# Reading the Interface of a Nanobody Against a SymE Family Toxin

The target is a SymE family type I addiction module toxin from *Serratia microhaemolytica*, and the binder is a nanobody.

Target sequence: MNTLKYNHDQLGNCIPVLSIEGKDITKAGFTSNAVYVIDKLDTALMLTLLEDEEDIKTVICNCRNNHNQDIALDTVAESGELYLAGEWLIETGLAGQPLDIFVTQGEVIVERAVA

Starting design: QVQLQESGGGLVQAGGSLRLSCAASGRNTFLVAIGWFRQAPGKEREFVTAISADGSPTNYADSVKGRFTISRDNAKNTAYLQMNSLKPEDTAVYYCAGGFSSRTTTAERYHYWGQGTQVTVSS

Every structure and every outcome described here is a computer prediction, not a laboratory measurement.

## The Tip of CDR3

The first variant, built on the starting design, combines F30H in CDR1 with F100L, S102N and R103K in CDR3. It scores below the starting design, a predicted loss, so none of the edits is kept. F30H trades a greasy ring for a smaller, more polar one, F100L keeps the grease but drops the ring, S102N enlarges a small polar side chain, and R103K preserves positive charge. Neither model places the binder reliably on the target, so no contact explains the loss and no single edit can be blamed.

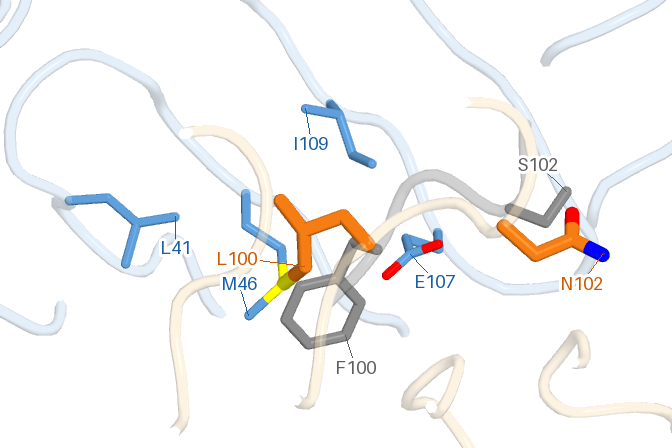
Close-up of F100L and S102N, with the old side chains in gray, the new ones in orange and target residues L41, M46, E107 and I109 in blue. Only one of the repeated predictions is pictured each time, with dashes for its possible hydrogen bonds; the description keeps to bonds found in a majority of the models.

S102H+R109N, also in CDR3, is tried on the same starting design. It too scores below, and the starting design remains the working design. Histidine is much bulkier than serine, while asparagine gives up the positive charge of arginine. Either change could matter, but the binding pose is still uncertain before and after, and the contacts cannot say which does.

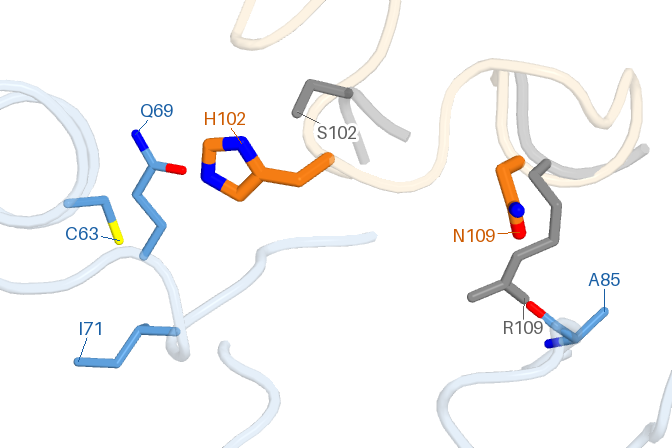
Close-up of S102H and R109N, with target residues C63, Q69, I71 and A85.

E108D shortens an acidic CDR3 side chain by one carbon and leaves its negative charge in place. The variant scores level with the working design and is not carried forward. The change is chemically mild, which fits the flat result, although without a dependable pose the role of position 108 stays open.

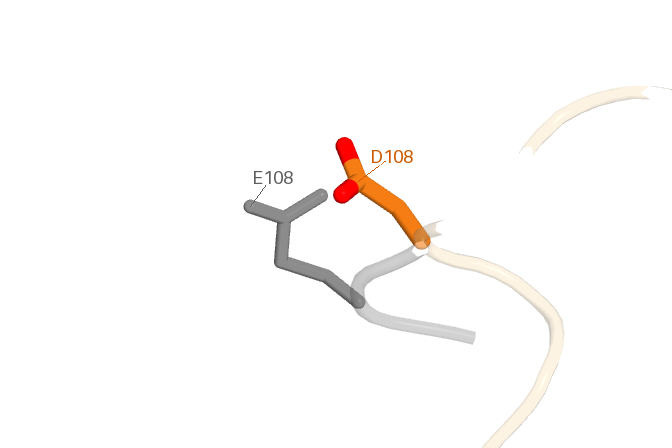
Close-up of E108D, where no target residue lies close enough to be drawn.

## CDR1 and the Edge of CDR2

R27Y+N28I+F30L+A53V changes three neighbours in CDR1 and one residue in CDR2. The variant scores below the working design, and all four edits are dropped. Together they make the surface greasier: R27Y removes a positive charge and N28I a polar amide, while F30L loses an aromatic ring and A53V adds a little bulk. The models give no reliable contacts, so the cause remains unassigned.

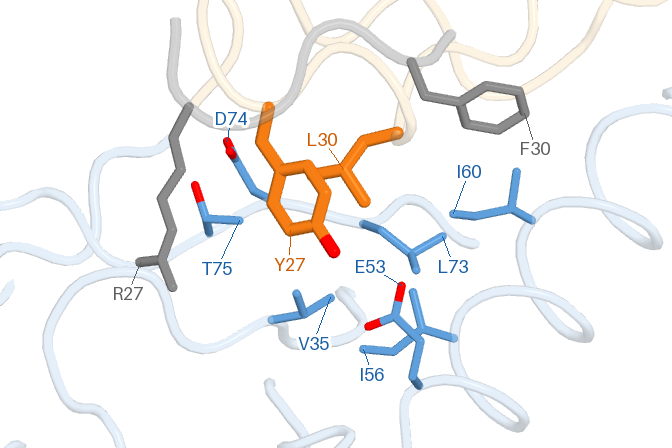
Close-up of R27Y and F30L, with target residues V35, E53, I56, I60, L73, D74 and T75.

## The Middle of CDR3

S101F replaces a small polar residue near the centre of CDR3 with a large aromatic one. The variant scores far above the starting design, a large predicted gain, and S101F enters the working design. The pose is now well defined, with F101 lying against the target's T48 and L50. As a single edit, it can be credited with the gain. The likely reason is that the ring offers a greasy surface that serine lacks.

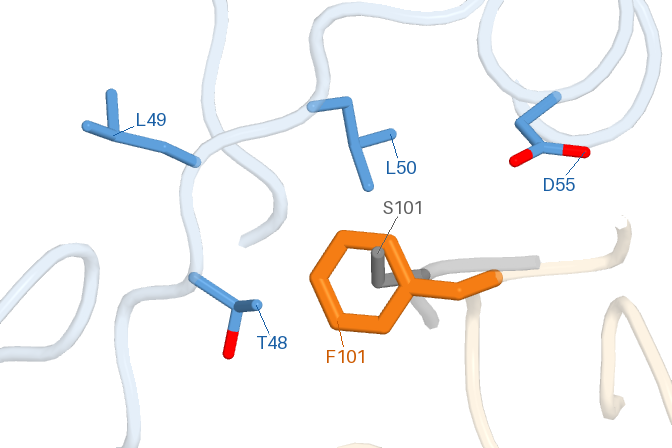
Close-up of S101F, with target residues T48, L49, L50 and D55.

S102N is now tested alone, one position along. It scores far below the working design, so serine stays. In the working design, S102 hydrogen-bonds to the target's D55 through both its side chain and its backbone; in the variant, the pose is no longer reliable. Asparagine is also polar, so polarity alone does not seem to be enough. Its larger size may be what this spot does not accept.

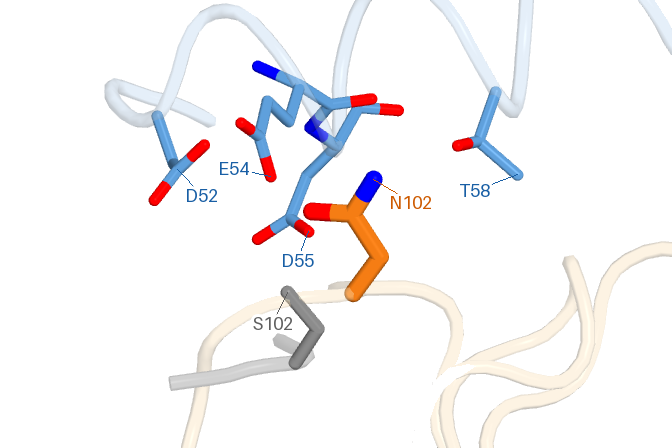
Close-up of S102N, with target residues D52, E54, D55 and T58.

F100I+Y112F alters two aromatic CDR3 residues. The variant scores far below, a large predicted loss, and neither edit is kept. Beforehand, F100 rests against the target's V37, D39 and I71, while Y112 hydrogen-bonds to D39 and lies against L41. The variant has no dependable pose. Isoleucine is greasy but has no flat ring, which may matter at position 100, though the pair does not separate that effect from the loss of tyrosine's hydroxyl.

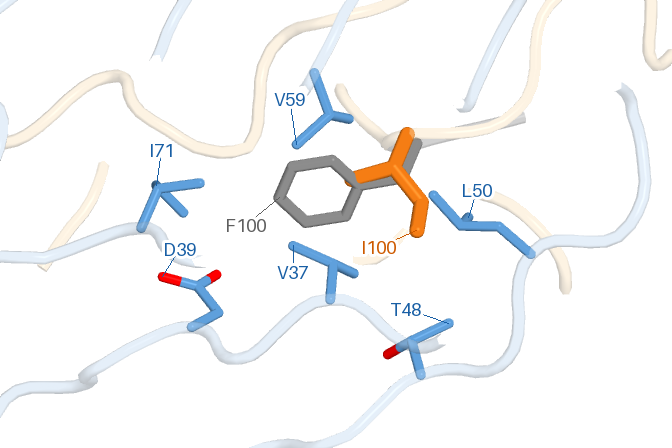
Close-up of F100I, with target residues V37, D39, T48, L50, V59 and I71.

## Charge and Aromatic Rings Across the Loops

N28D+R103T pairs a CDR1 edit with a CDR3 edit. It scores far below the working design, which keeps N28 and R103. There, N28 hydrogen-bonds to the target's N68 and touches D70 and I71, while R103 forms a salt bridge with D52. The variant loses its well-defined pose. Both edits make the binder less positive beside acidic target residues, a plausible reason for the predicted loss, but their shares cannot be told apart.

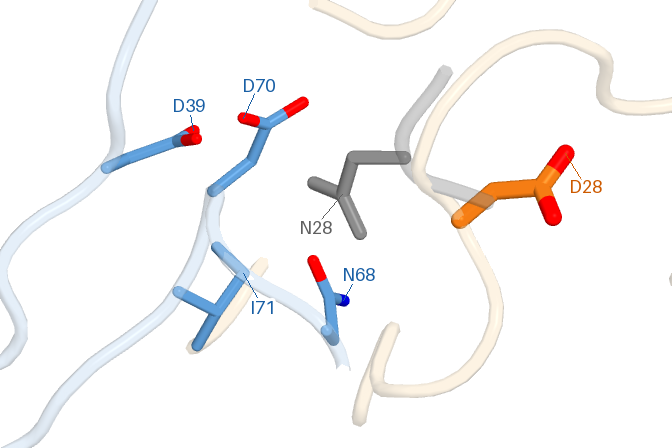
Close-up of N28D, with target residues D39, N68, D70 and I71.

F100Y adds a hydroxyl to the CDR3 ring and changes nothing else. The variant scores level with the working design, and phenylalanine is retained. Y100 keeps the contacts with the target's V37, D39 and I71 and gains a hydrogen bond to D39, while N28 loses its contact with D70. The preserved ring probably explains why the edit is tolerated; the extra bond brings no clear predicted benefit.

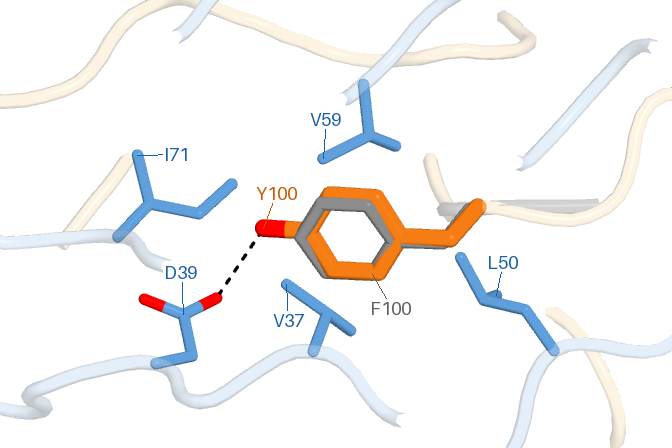
Close-up of F100Y, with target residues V37, D39, L50, V59 and I71.

F101L+Y112F changes two CDR3 side chains at once. The variant scores above the working design, a plain predicted gain, and both edits are carried forward. L101 still touches the target's T48 but not L50. F112 gives up the hydrogen bond to D39 and sits against L41 and M46. Around them, F30 reaches I71, F100 reaches M46, and H111 hydrogen-bonds to E107, while R27 loses contact with D70. The new contacts nearby may outweigh those lost, but the gain belongs to the pair.

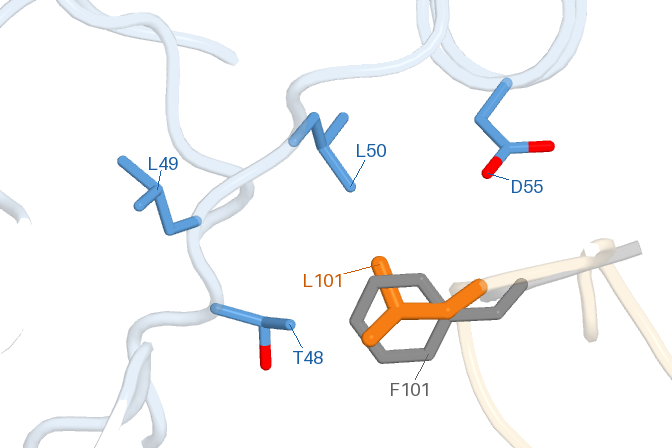
Close-up of F101L, with target residues T48, L49, L50 and D55.

L31F+D54S+L101F+F112Y spans all three loops, and its last two edits restore F101 and Y112. The variant scores above the working design, another plain predicted gain, and all four edits are carried forward. The pose shifts. The binder's S54, in CDR2, now touches the target's E54 and D55 and hydrogen-bonds to D55 through both side chain and backbone, where the binder's D54 made no lasting contact. F101 lies against T48, G106 and E107, and Y112 regains its bond to D39. R27 and N28 gain contacts, while Q1 loses its own with L41 and D42 and F30 leaves I71. F31 itself makes no stable contact.

Because positions 101 and 112 are back to F and Y, this design differs from the earlier S101F design only by L31F+D54S, and it ranks higher. Removing a negative charge that faces an acidic stretch of the target is a likely contributor, though L31F is not ruled out.

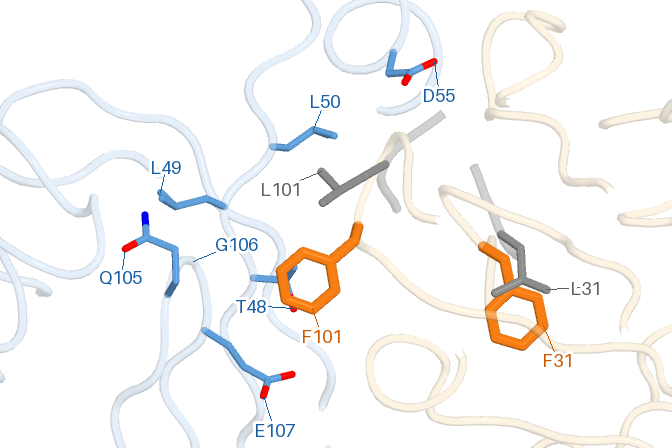
Close-up of L31F and L101F, with target residues T48, L49, L50, D55, Q105, G106 and E107.

## CDR2 and the Acidic Helix

S54K+R109I follows, one edit in CDR2 and one in CDR3. The variant scores far below the working design, and both edits are discarded. S54 had its contacts with the target's E54 and D55, and the side chain of R109 had a hydrogen bond to the backbone of Q105. The variant's pose is unreliable. Lysine's positive charge might seem suited to an acidic helix, so the result is a caution against judging by charge alone. Isoleucine, for its part, cannot make a side-chain hydrogen bond, and the pair leaves the cause shared.

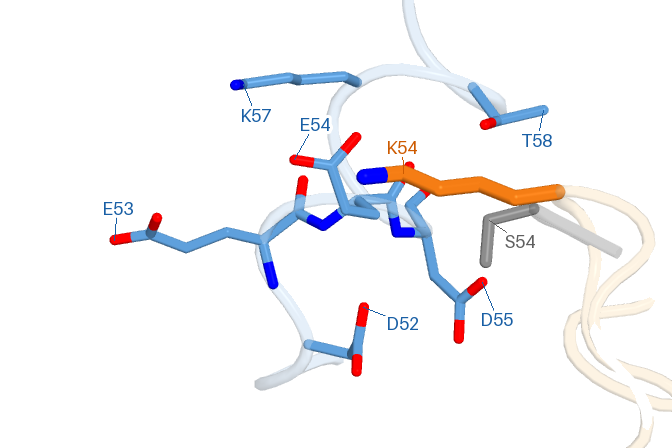
Close-up of S54K, with target residues D52, E53, E54, D55, K57 and T58.

## The Rim of CDR1 and CDR2

T29S removes a single methyl group from CDR1. The variant scores below the working design, so threonine stays. T29 grazes the target's Q69, D70 and I71; S29 grazes only Q69. Its neighbours change too: R27 loses its hydrogen bond to the backbone of K40, and N28 loses its contact with N68 and its backbone bond to D70, though it gains contact with I71. The smaller side chain probably supports this rim less well.

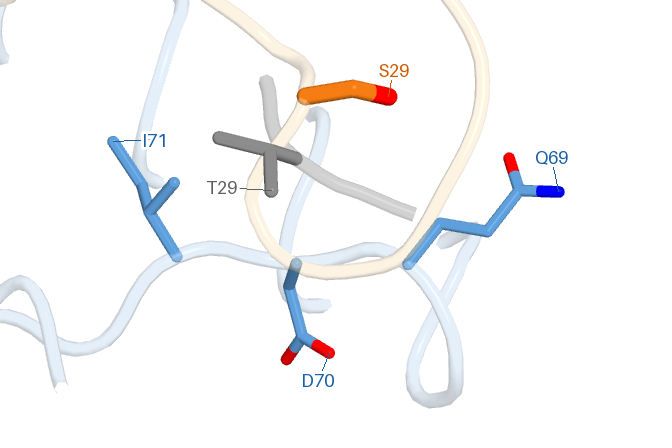
Close-up of T29S, with target residues Q69, D70 and I71.

N28H+A53G edits CDR1 and CDR2 together. The variant scores below, and neither edit is adopted. N28 had hydrogen-bonded to the target's N66, touched N68 and made backbone bonds with D70; H28 touches only I71. A53 had a backbone bond to D55 and contact with T58, and G53 keeps just a light brush with both. S52 and S54 also lose bonds to D55. The predicted loss matches this thinner network, but cannot be pinned on one edit.

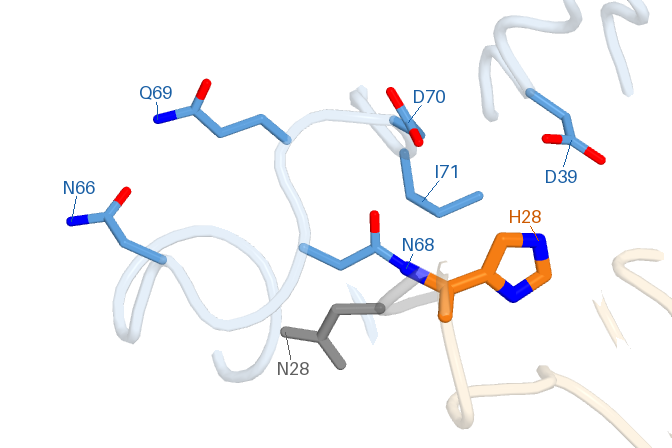
Close-up of N28H, with target residues D39, N66, N68, Q69, D70 and I71.

## Positions Shared by Several Loops

A53P+S54D+F101T+R109N changes two residues in CDR2 and two in CDR3. The variant scores far below the working design, and all four edits are rejected. They disturb the bonds of A53 and S54 to the target's D55, the contacts of F101 with T48, G106 and E107, and the bond from R109 to the backbone of Q105. No reliable pose remains. S54D puts a negative charge back beside E54 and D55, which may contribute, but four simultaneous edits prevent a firm assignment.

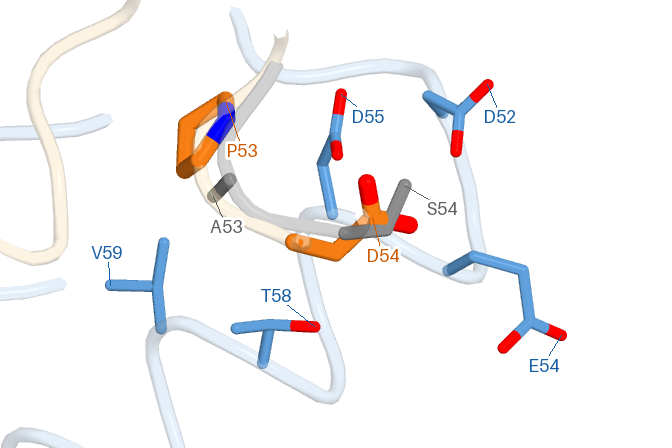
Close-up of A53P and S54D, with target residues D52, E54, D55, T58 and V59.

V32F+Y112D enlarges a greasy CDR1 residue and makes a CDR3 residue acidic. The variant scores far below, a large predicted loss, and V32 and Y112 remain. V32 had rested against the target's L50, and Y112 had touched and hydrogen-bonded to D39. The pose becomes unreliable. An aspartate at 112 would face another aspartate, D39, so repulsion is a reasonable suspicion, with the effect of V32F unresolved.

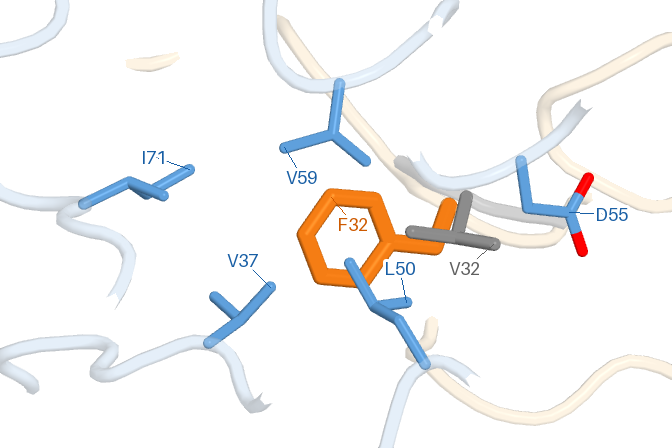
Close-up of V32F, with target residues V37, L50, D55, V59 and I71.

S102H returns to the serine in CDR3, this time alone and on the current working design. It scores far below, and serine is kept. S102's hydrogen bond to the target's D55 disappears, and H102 finds no stable partner. R109 gains a hydrogen bond to T104 and a salt bridge with E107, and A53 gains contact with D55, yet N28 and S54 lose contacts. As with S102N, a bulkier polar residue does not replace serine, which again suggests a limit on size.

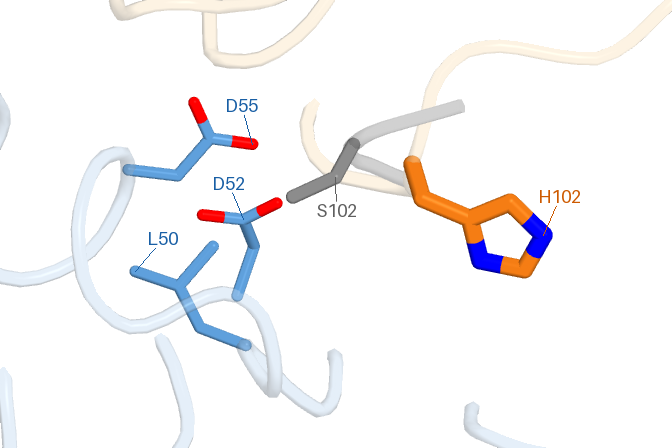
Close-up of S102H, with target residues L50, D52 and D55.

## The Complete Interface

The best design overall is the one reached with L31F+D54S+L101F+F112Y. Relative to the starting design it carries three net changes, L31F, D54S and S101F, and its predicted binding is far better.

Final design: QVQLQESGGGLVQAGGSLRLSCAASGRNTFFVAIGWFRQAPGKEREFVTAISASGSPTNYADSVKGRFTISRDNAKNTAYLQMNSLKPEDTAVYYCAGGFFSRTTTAERYHYWGQGTQVTVSS

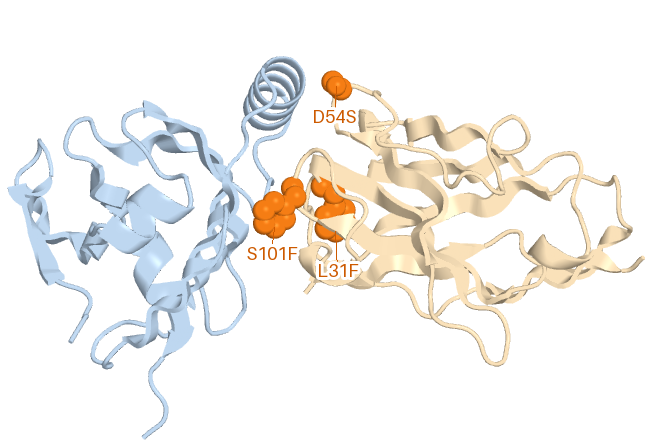
The whole final complex, with the target in pale blue, the binder in pale orange and the side chains that differ from the start as orange spheres.

## What This Target Wants from a Binder

The predictions favor a greasy, aromatic centre in CDR3. Position 101 needs a large greasy side chain: phenylalanine brings a large gain over serine, and leucine also appears in an improved variant. Position 100 favors an aromatic ring, with F and Y level; leucine and isoleucine appear only in losing combinations. Position 112 accepts Y or F, while aspartate is a doubtful choice beside the target's D39.

Around that centre, the target is strongly acidic and rewards small polar or positive side chains, each in its place. Position 102 calls for serine against D55, and the larger N and H each cause a large predicted loss on their own. Serine also looks best at 54, although D and K there were tested only alongside other edits. Arginines suit 27, 103 and 109, where they meet D39 and D70, D52, and the backbone of Q105; their replacements all fall in losing combinations, so the evidence is suggestive.

On the rim, the predictions favor N28, T29 and A53, with only T29 supported by a single edit. What to avoid is added negative charge facing the target's acidic residues, bulk at 102, and the assumption that a positive charge will help anywhere near an acidic helix.